Student: A proline sits in a largely polar loop on this target, a carrier domain-containing protein, and the binder is an antibody Fv.
The target sequence is MSKETFLANFLSVTDFQNPVEVTMDTLLKDLPEWDSLAALGVIIMFDTEYGQTITGDDLSKAKSVGDLYQMLRH
The starting design is VH: QVQLQESGAELVRPGASVKLSCKASGYFFIRRYINWVKQRPGQGLEWIGNINTRDGEINYNQKFKDKATLTVDKSSNTAYIQLSSPTSEDSAVYYCTRRHAQIIYWGQGTTLTVSA VL: DIQLTQSPALMSASPGEKVTMTCSASSSVKSIYWYQQKPRSSPKPWIYLTSKLASGVPARFSGSGSGTSYSLTISSMEAEDAATYYCQQYNVRSQTFGGGTKLELK

A model of the two together, with the target as the first chain:
């Protein structure tokens, strides 16, 4: 799983409307538009792009975008 | 792929009612803003405003607030721009745009000609 | 509102020359977007988030800058690069375009 592809998918499903650069080190709480819609987008991304079901509780344990990436099953 | 399909070219007389459309498709859009941009022949680009096709929230460039009215059909994900009392100054290409994954995508543009 | 001033308004370059054009903001912005437009065509995304190349953009293009000063550079001019280039600042509540730089093949 490419980190570049994961970041692209993350930006696609969160659909932030203002300029932001995102890396694996970016903390979710530091994203100005991180909200329940963004979280839902990420849950859908795991299902549709990676065939993996995650819960809101699973998601709440992640602090960074990199933590989300590390949740992928290989 | 993000796709923005605009309505066809229009030729109108001054003062005639005119309404242009932009239909967005290609992705499930969580944040559904459609922007409108004006370009007069041989001139630069001007942002007119945007509308959220989910809830109808509107942001206008103050320059265009008395000229343009933005509306939406939520069921078809279609944005509209209506120009009040068109004059020759309104003759331009009107583009709709959409931000997705930090990139701004453009429709093909609709040419409006206002002639006597 | 933030004003964007592009310089120069018009320039020419021969094949192989390095081209640099600028976009200056009246106050600090987080990033700048660049578009290429050819006659009878819509503007095409060219550079986003100041320095990232849009899909299909040749590697000879680069973008840089911060604060109020931004630039687009072509390391070696090609005939196909003749076009008008616009910069944009983007916020969902307010957006501004520069006046454009027309780049002609010499």
How do they meet?

Tutor: That proline, P19, lies in the loop from D15 to E21, which the heavy (H:) and light (L:) chains both contact. H:R31 hydrogen-bonds to the backbone of T14, D15 and E33 and forms a salt bridge with D35. Unprefixed residues are the target's, and numbering runs sequentially along each chain. All structures and binding changes here are computed predictions, not observations.

Student: What does L:N91D do? That CDR-L3 asparagine only grazes N18.

Tutor: The ranking holds level. Aspartate grazes N18 too, so the added charge probably has little to act on.

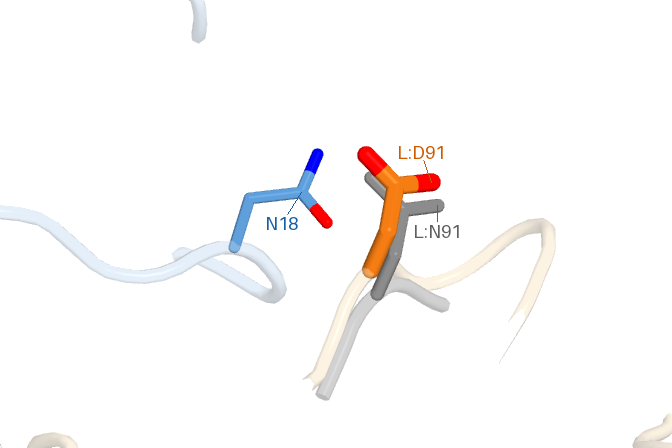
L:N91D beside N18, with the old side chain gray, the new one orange and the target blue. The close-ups each come from a single predicted structure, whose polar contacts are dashed; the discussion ignores those that don't recur across predictions.

Student: In CDR-H3, H:Q102 rests on L11 and hydrogen-bonds to the backbone of N18 and V20. What about H:Q102L?

Tutor: It is a large predicted loss, with no reliable pose. Leucine's side chain cannot hydrogen-bond, which likely leaves those backbone groups without a partner.

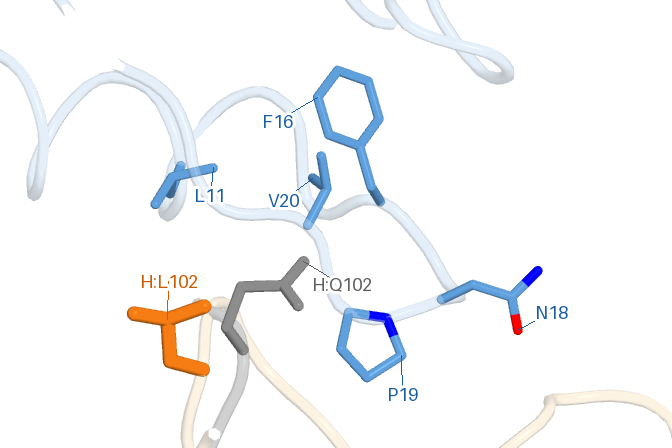
H:Q102L with L11, F16, N18, P19 and V20.

Student: And H:I30Y + H:Y33F + H:A101I? In CDR-H1, H:I30 touches L37 and H:Y33 touches Q17, while H:A101 in CDR-H3 meets L11 and S12.

Tutor: This variant ranks far lower, and its placement is uncertain. Extra bulk at H:30 or H:101 may crowd the helices, but I cannot single out a swap.

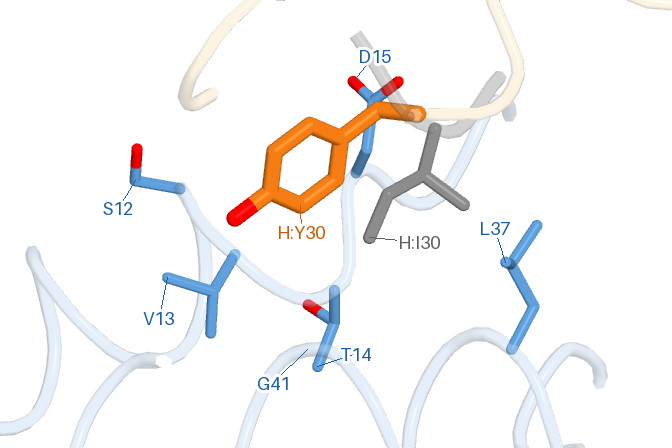
H:I30Y with S12 through D15, L37 and G41.

Student: Take H:Y33W + L:L49F. The tyrosine lies against Q17, and the CDR-L2 leucine against P19 and V20.

Tutor: The rank stays about the same. Tryptophan keeps Q17, phenylalanine extends to E21, and hydrogen bonds appear from H:Y27 to S12 and H:R99 to Q17. L:K52 loses its salt bridge with E21, however, so the changes may cancel.

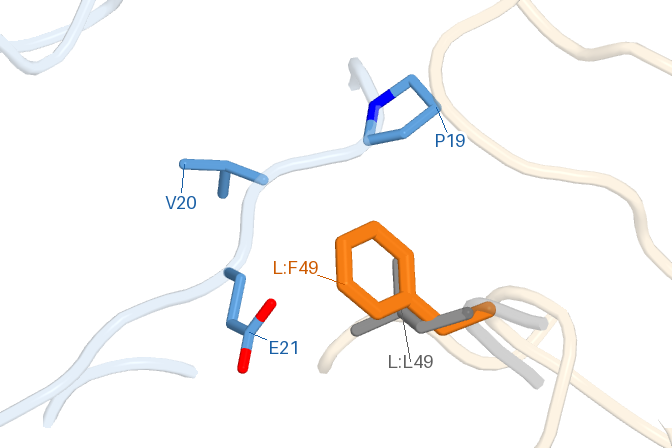
L:L49F with P19, V20 and E21.

Student: L:R93 in CDR-L3 has no lasting target contact. Does L:R93E matter?

Tutor: Not appreciably. Glutamate makes no lasting contact either, so the charge reversal is probably too remote to count.

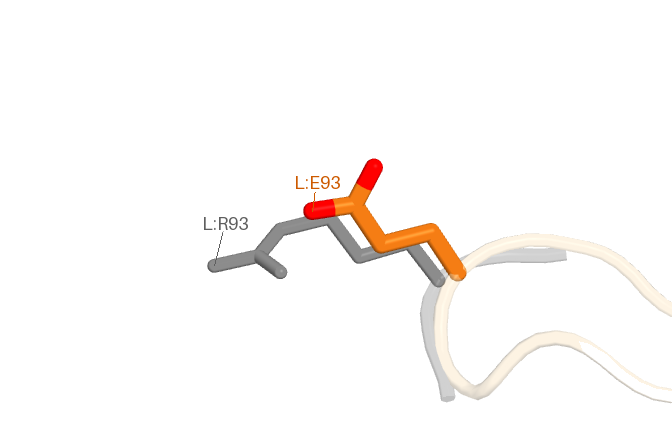
L:R93E, with no target residue near enough to draw.

Student: How about H:R98I + L:Y90Q? The CDR-H3 arginine forms a salt bridge with D15, and the CDR-L3 tyrosine brushes Q17 and P19.

Tutor: The pair brings a large predicted gain and becomes the working design. Isoleucine has no stable target contact, while glutamine settles against P19. H:I30 gains V13, and H:Q102 adds a hydrogen bond to the F16 backbone. Perhaps the salt bridge never repays the cost of stripping water from its charges, though the two swaps are not separated here.

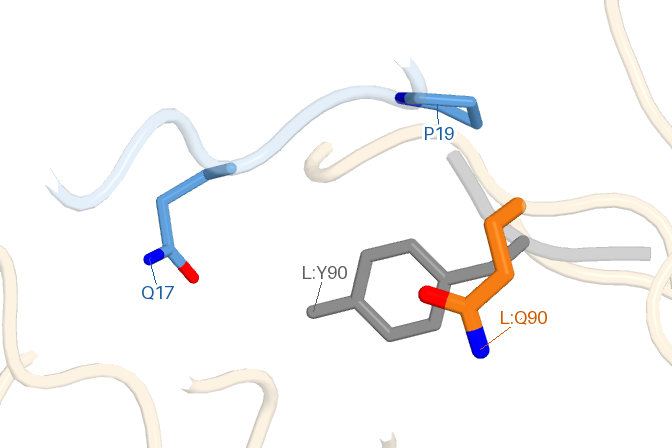
L:Y90Q with Q17 and P19.

Student: Consider H:D55N + H:R99L + H:Q102N. H:D55 in CDR-H2 makes no steady contact. H:R99 lies along Q17, N18 and P19, bonding to the Q17 backbone. H:Q102 touches L11, P19 and V20 and bonds to the backbone of F16, N18 and V20.

Tutor: It ranks higher, and all three swaps carry forward. H:N55 stays off the target, H:L99 covers the same three residues, and H:N102 keeps only the V20 bond. Contacts with V13, V20 and E21 thin out elsewhere, so added contact cannot explain the gain. Leucine may suit this uncharged stretch by covering it without burying a charge.

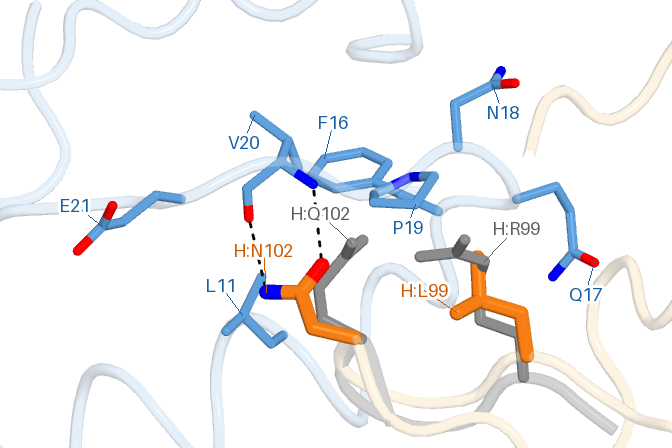
H:R99L + H:Q102N with L11 and the loop from F16 to E21.

Student: L:Q90 now sits against P19. What happens with L:Q90Y, restoring the original residue?

Tutor: That is a predicted gain, and tyrosine joins the working design. It also sits against P19, and aromatic rings often stack well on proline. This suggests the earlier gain comes from H:R98I, although the surrounding residues now differ.

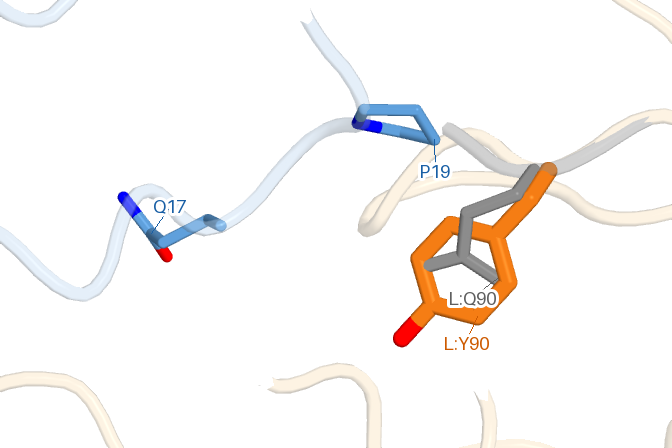
L:Q90Y with Q17 and P19.

Student: What of H:Y27F + H:N102S + L:K52Q? H:Y27 in CDR-H1 touches and hydrogen-bonds to S12, H:N102 bonds to the V20 backbone, and L:K52 in CDR-L2 pairs with E21.

Tutor: The variant ranks lower. Serine keeps the V20 bond and L:L49 regains V20, but phenylalanine hardly reaches S12 and glutamine hardly reaches E21. The lost polar contacts or the shorter side chain at H:102 could be responsible.

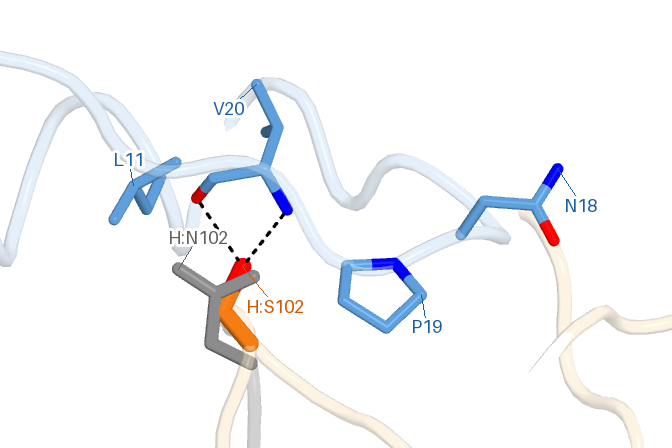
H:N102S with L11, N18, P19 and V20.

Student: And H:I30T + L:N91D? The isoleucine touches L37 and bonds to D15 through its backbone, while the asparagine skims N18.

Tutor: There is no clear change. Threonine loses both contacts, H:R31 drops its T14 bond, and aspartate still skims N18. Those lost contacts apparently contribute little.

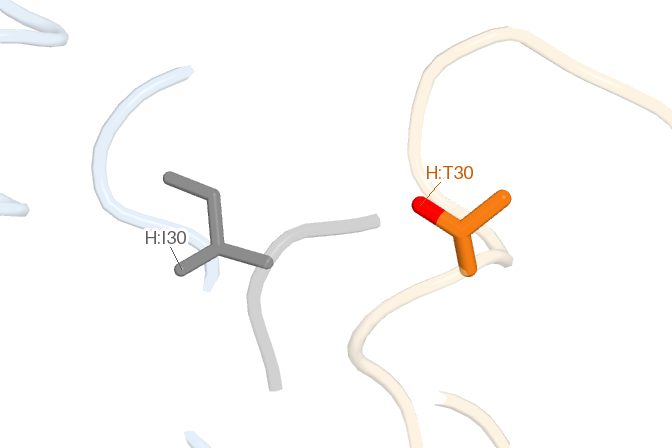
H:I30T, with the old binder overlaid on the new pose and no target residue close enough to show.

Student: How does H:Y27T + H:A101V + L:Y90E fare? The old residues meet S12, L11 and P19, respectively.

Tutor: It falls far below the working design. Threonine leaves S12, valine touches L11 and S12, and glutamate lies against P19. H:L99 also loses N18, and H:H100 stops resting on D15. A charge against proline near an acidic loop is a plausible cause, as is crowding by valine.

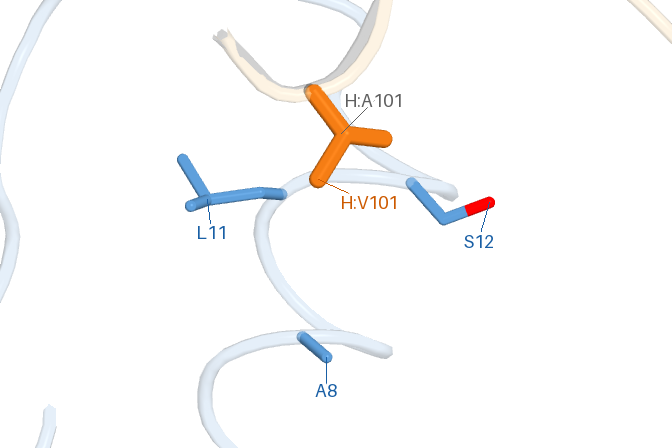
H:A101V with A8, L11 and S12.

Student: L:N91 still only brushes N18. What does L:N91D alone do in this working design?

Tutor: Again the ranking barely moves. The contact remains marginal, consistent with a position that accepts either amide or acid.

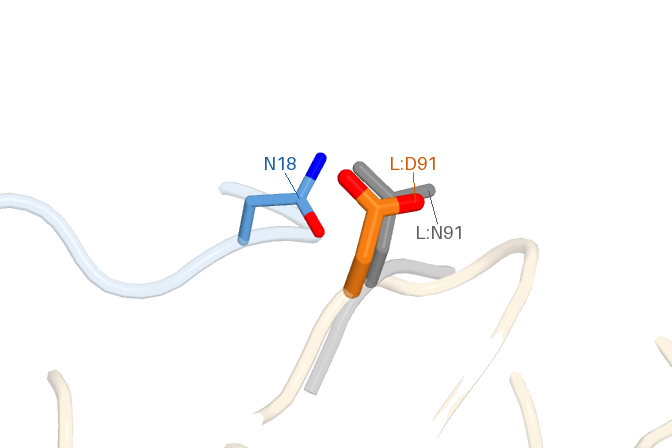
L:N91D next to N18.

Student: Then H:Y27R + H:I30L + H:L99M? H:Y27 bonds to S12, H:I30 meets D15 and L37, and H:L99 spans Q17 to P19.

Tutor: It comes out about even. Arginine and leucine have no persistent target contacts, methionine keeps only P19, and H:H100 no longer lies against D15. A flexible hydrophobic side chain over the proline may be enough at H:99.

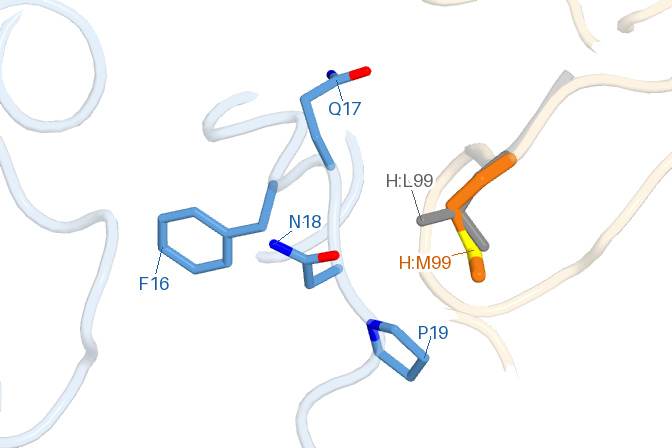
H:L99M with F16, Q17, N18 and P19.

Student: What about H:N102T + L:L49F? The asparagine holds the V20 backbone, and the leucine lightly touches P19 and V20.

Tutor: Together they give a predicted loss. Threonine keeps the V20 bond and adds P19, while phenylalanine covers P19 through E21. H:H100 stops resting on D15, and the salt bridge from L:K52 to E21 breaks, as in the earlier variant with L:L49F. That one ranks level, so threonine's branched shape may contribute here.

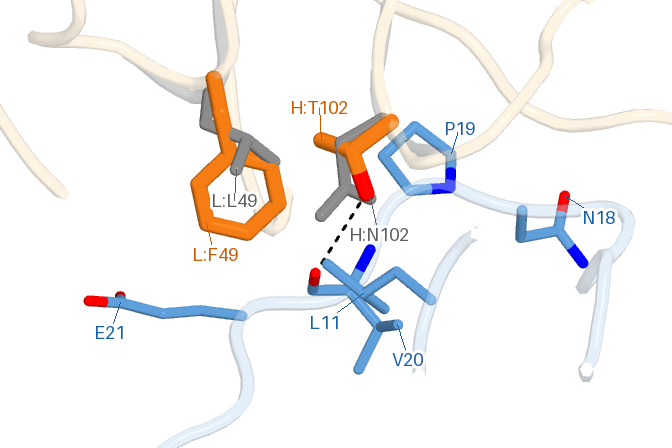
H:N102T + L:L49F with L11 and N18 through E21.

Student: Take H:I30L + H:L99W + L:V92A. H:I30 meets D15 and L37, and H:L99 lies along Q17 to P19. L:V92 in CDR-L3 touches Q17 and N18, with a backbone bond to N18.

Tutor: The predicted loss is large. Leucine touches D15, tryptophan spans Q17 to P19, and alanine keeps only the backbone bond. H:R31 gains a bond to Q17, while H:H100 stops resting on D15. Since H:I30L also appears in a level variant, oversized tryptophan or the missing valine contacts are likelier causes.

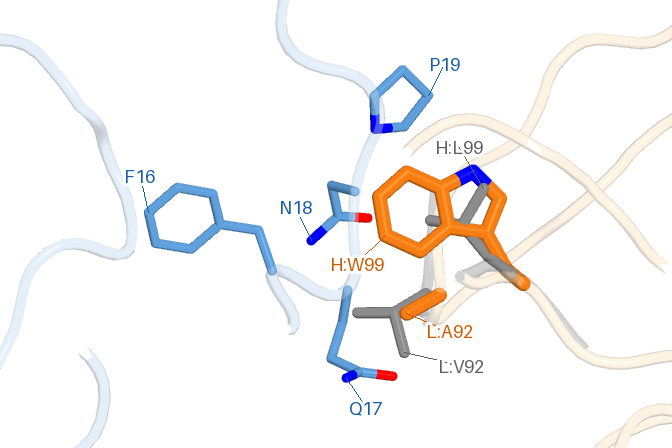
H:L99W + L:V92A with F16, Q17, N18 and P19.

Student: H:Y27 rests on S12 and hydrogen-bonds to it. What does H:Y27S do?

Tutor: The rank is essentially unchanged. Serine makes no steady contact, so the S12 interaction seems dispensable. That points toward the other swaps in the losing variants that alter H:Y27.

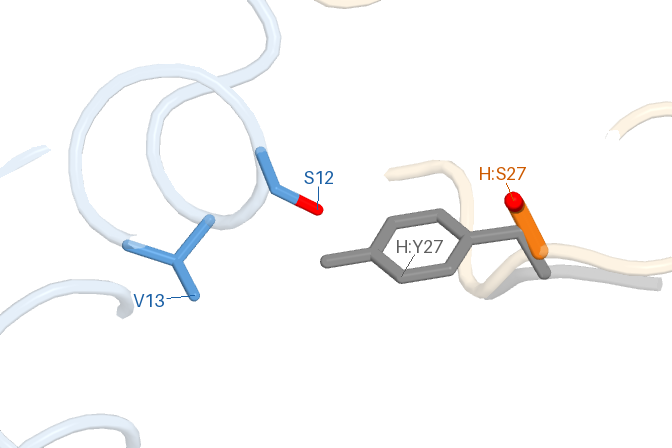
H:Y27S with S12 and V13.

Student: Which design ranks best overall?

Tutor: The one carrying H:D55N + H:R98I + H:R99L + H:Q102N, with its original light chain restored. It ranks far higher than the start, and its predicted interface is confident.
Its sequence is VH: QVQLQESGAELVRPGASVKLSCKASGYFFIRRYINWVKQRPGQGLEWIGNINTRNGEINYNQKFKDKATLTVDKSSNTAYIQLSSPTSEDSAVYYCTILHANIIYWGQGTTLTVSA VL: DIQLTQSPALMSASPGEKVTMTCSASSSVKSIYWYQQKPRSSPKPWIYLTSKLASGVPARFSGSGSGTSYSLTISSMEAEDAATYYCQQYNVRSQTFGGGTKLELK

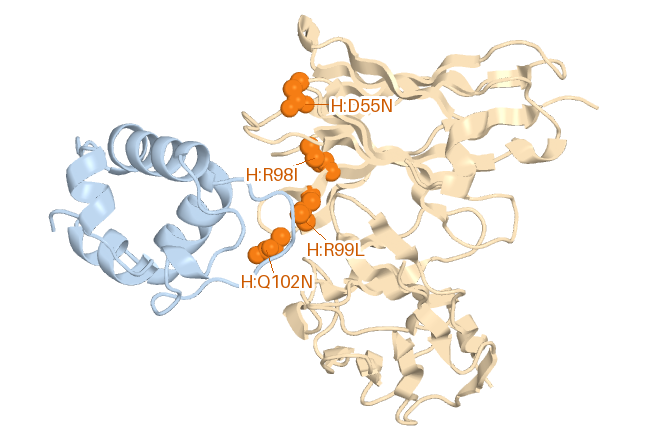
The final complex, with the target pale blue, the binder pale orange and side chains that differ from the start as orange spheres.

Student: So what does this target want from a binder?

Tutor: The predictions favor nonpolar cover over Q17 to P19, with hydrogen bonds to the loop's backbone. That means an aromatic L:Y90 against P19, leucine or perhaps methionine at H:99, and a hydrogen-bonding side chain at H:102, where the best design uses asparagine. They also favor isoleucine over arginine at H:98, although that swap never appears alone.

H:R31 holds the acidic patch of D15, E33 and D35, and H:H100 bonds to S12 and D15, but neither is varied. Small H:A101, L:V92 against Q17 and N18, and L:K52 opposite E21 seem worth keeping, while H:27, L:91 and L:93 look tolerant.

The clearest thing to avoid is leucine at H:102. Evidence from combined swaps also cautions against serine or threonine there, bulky rings at H:30 or H:99, branched side chains at H:101, and an acid at L:90.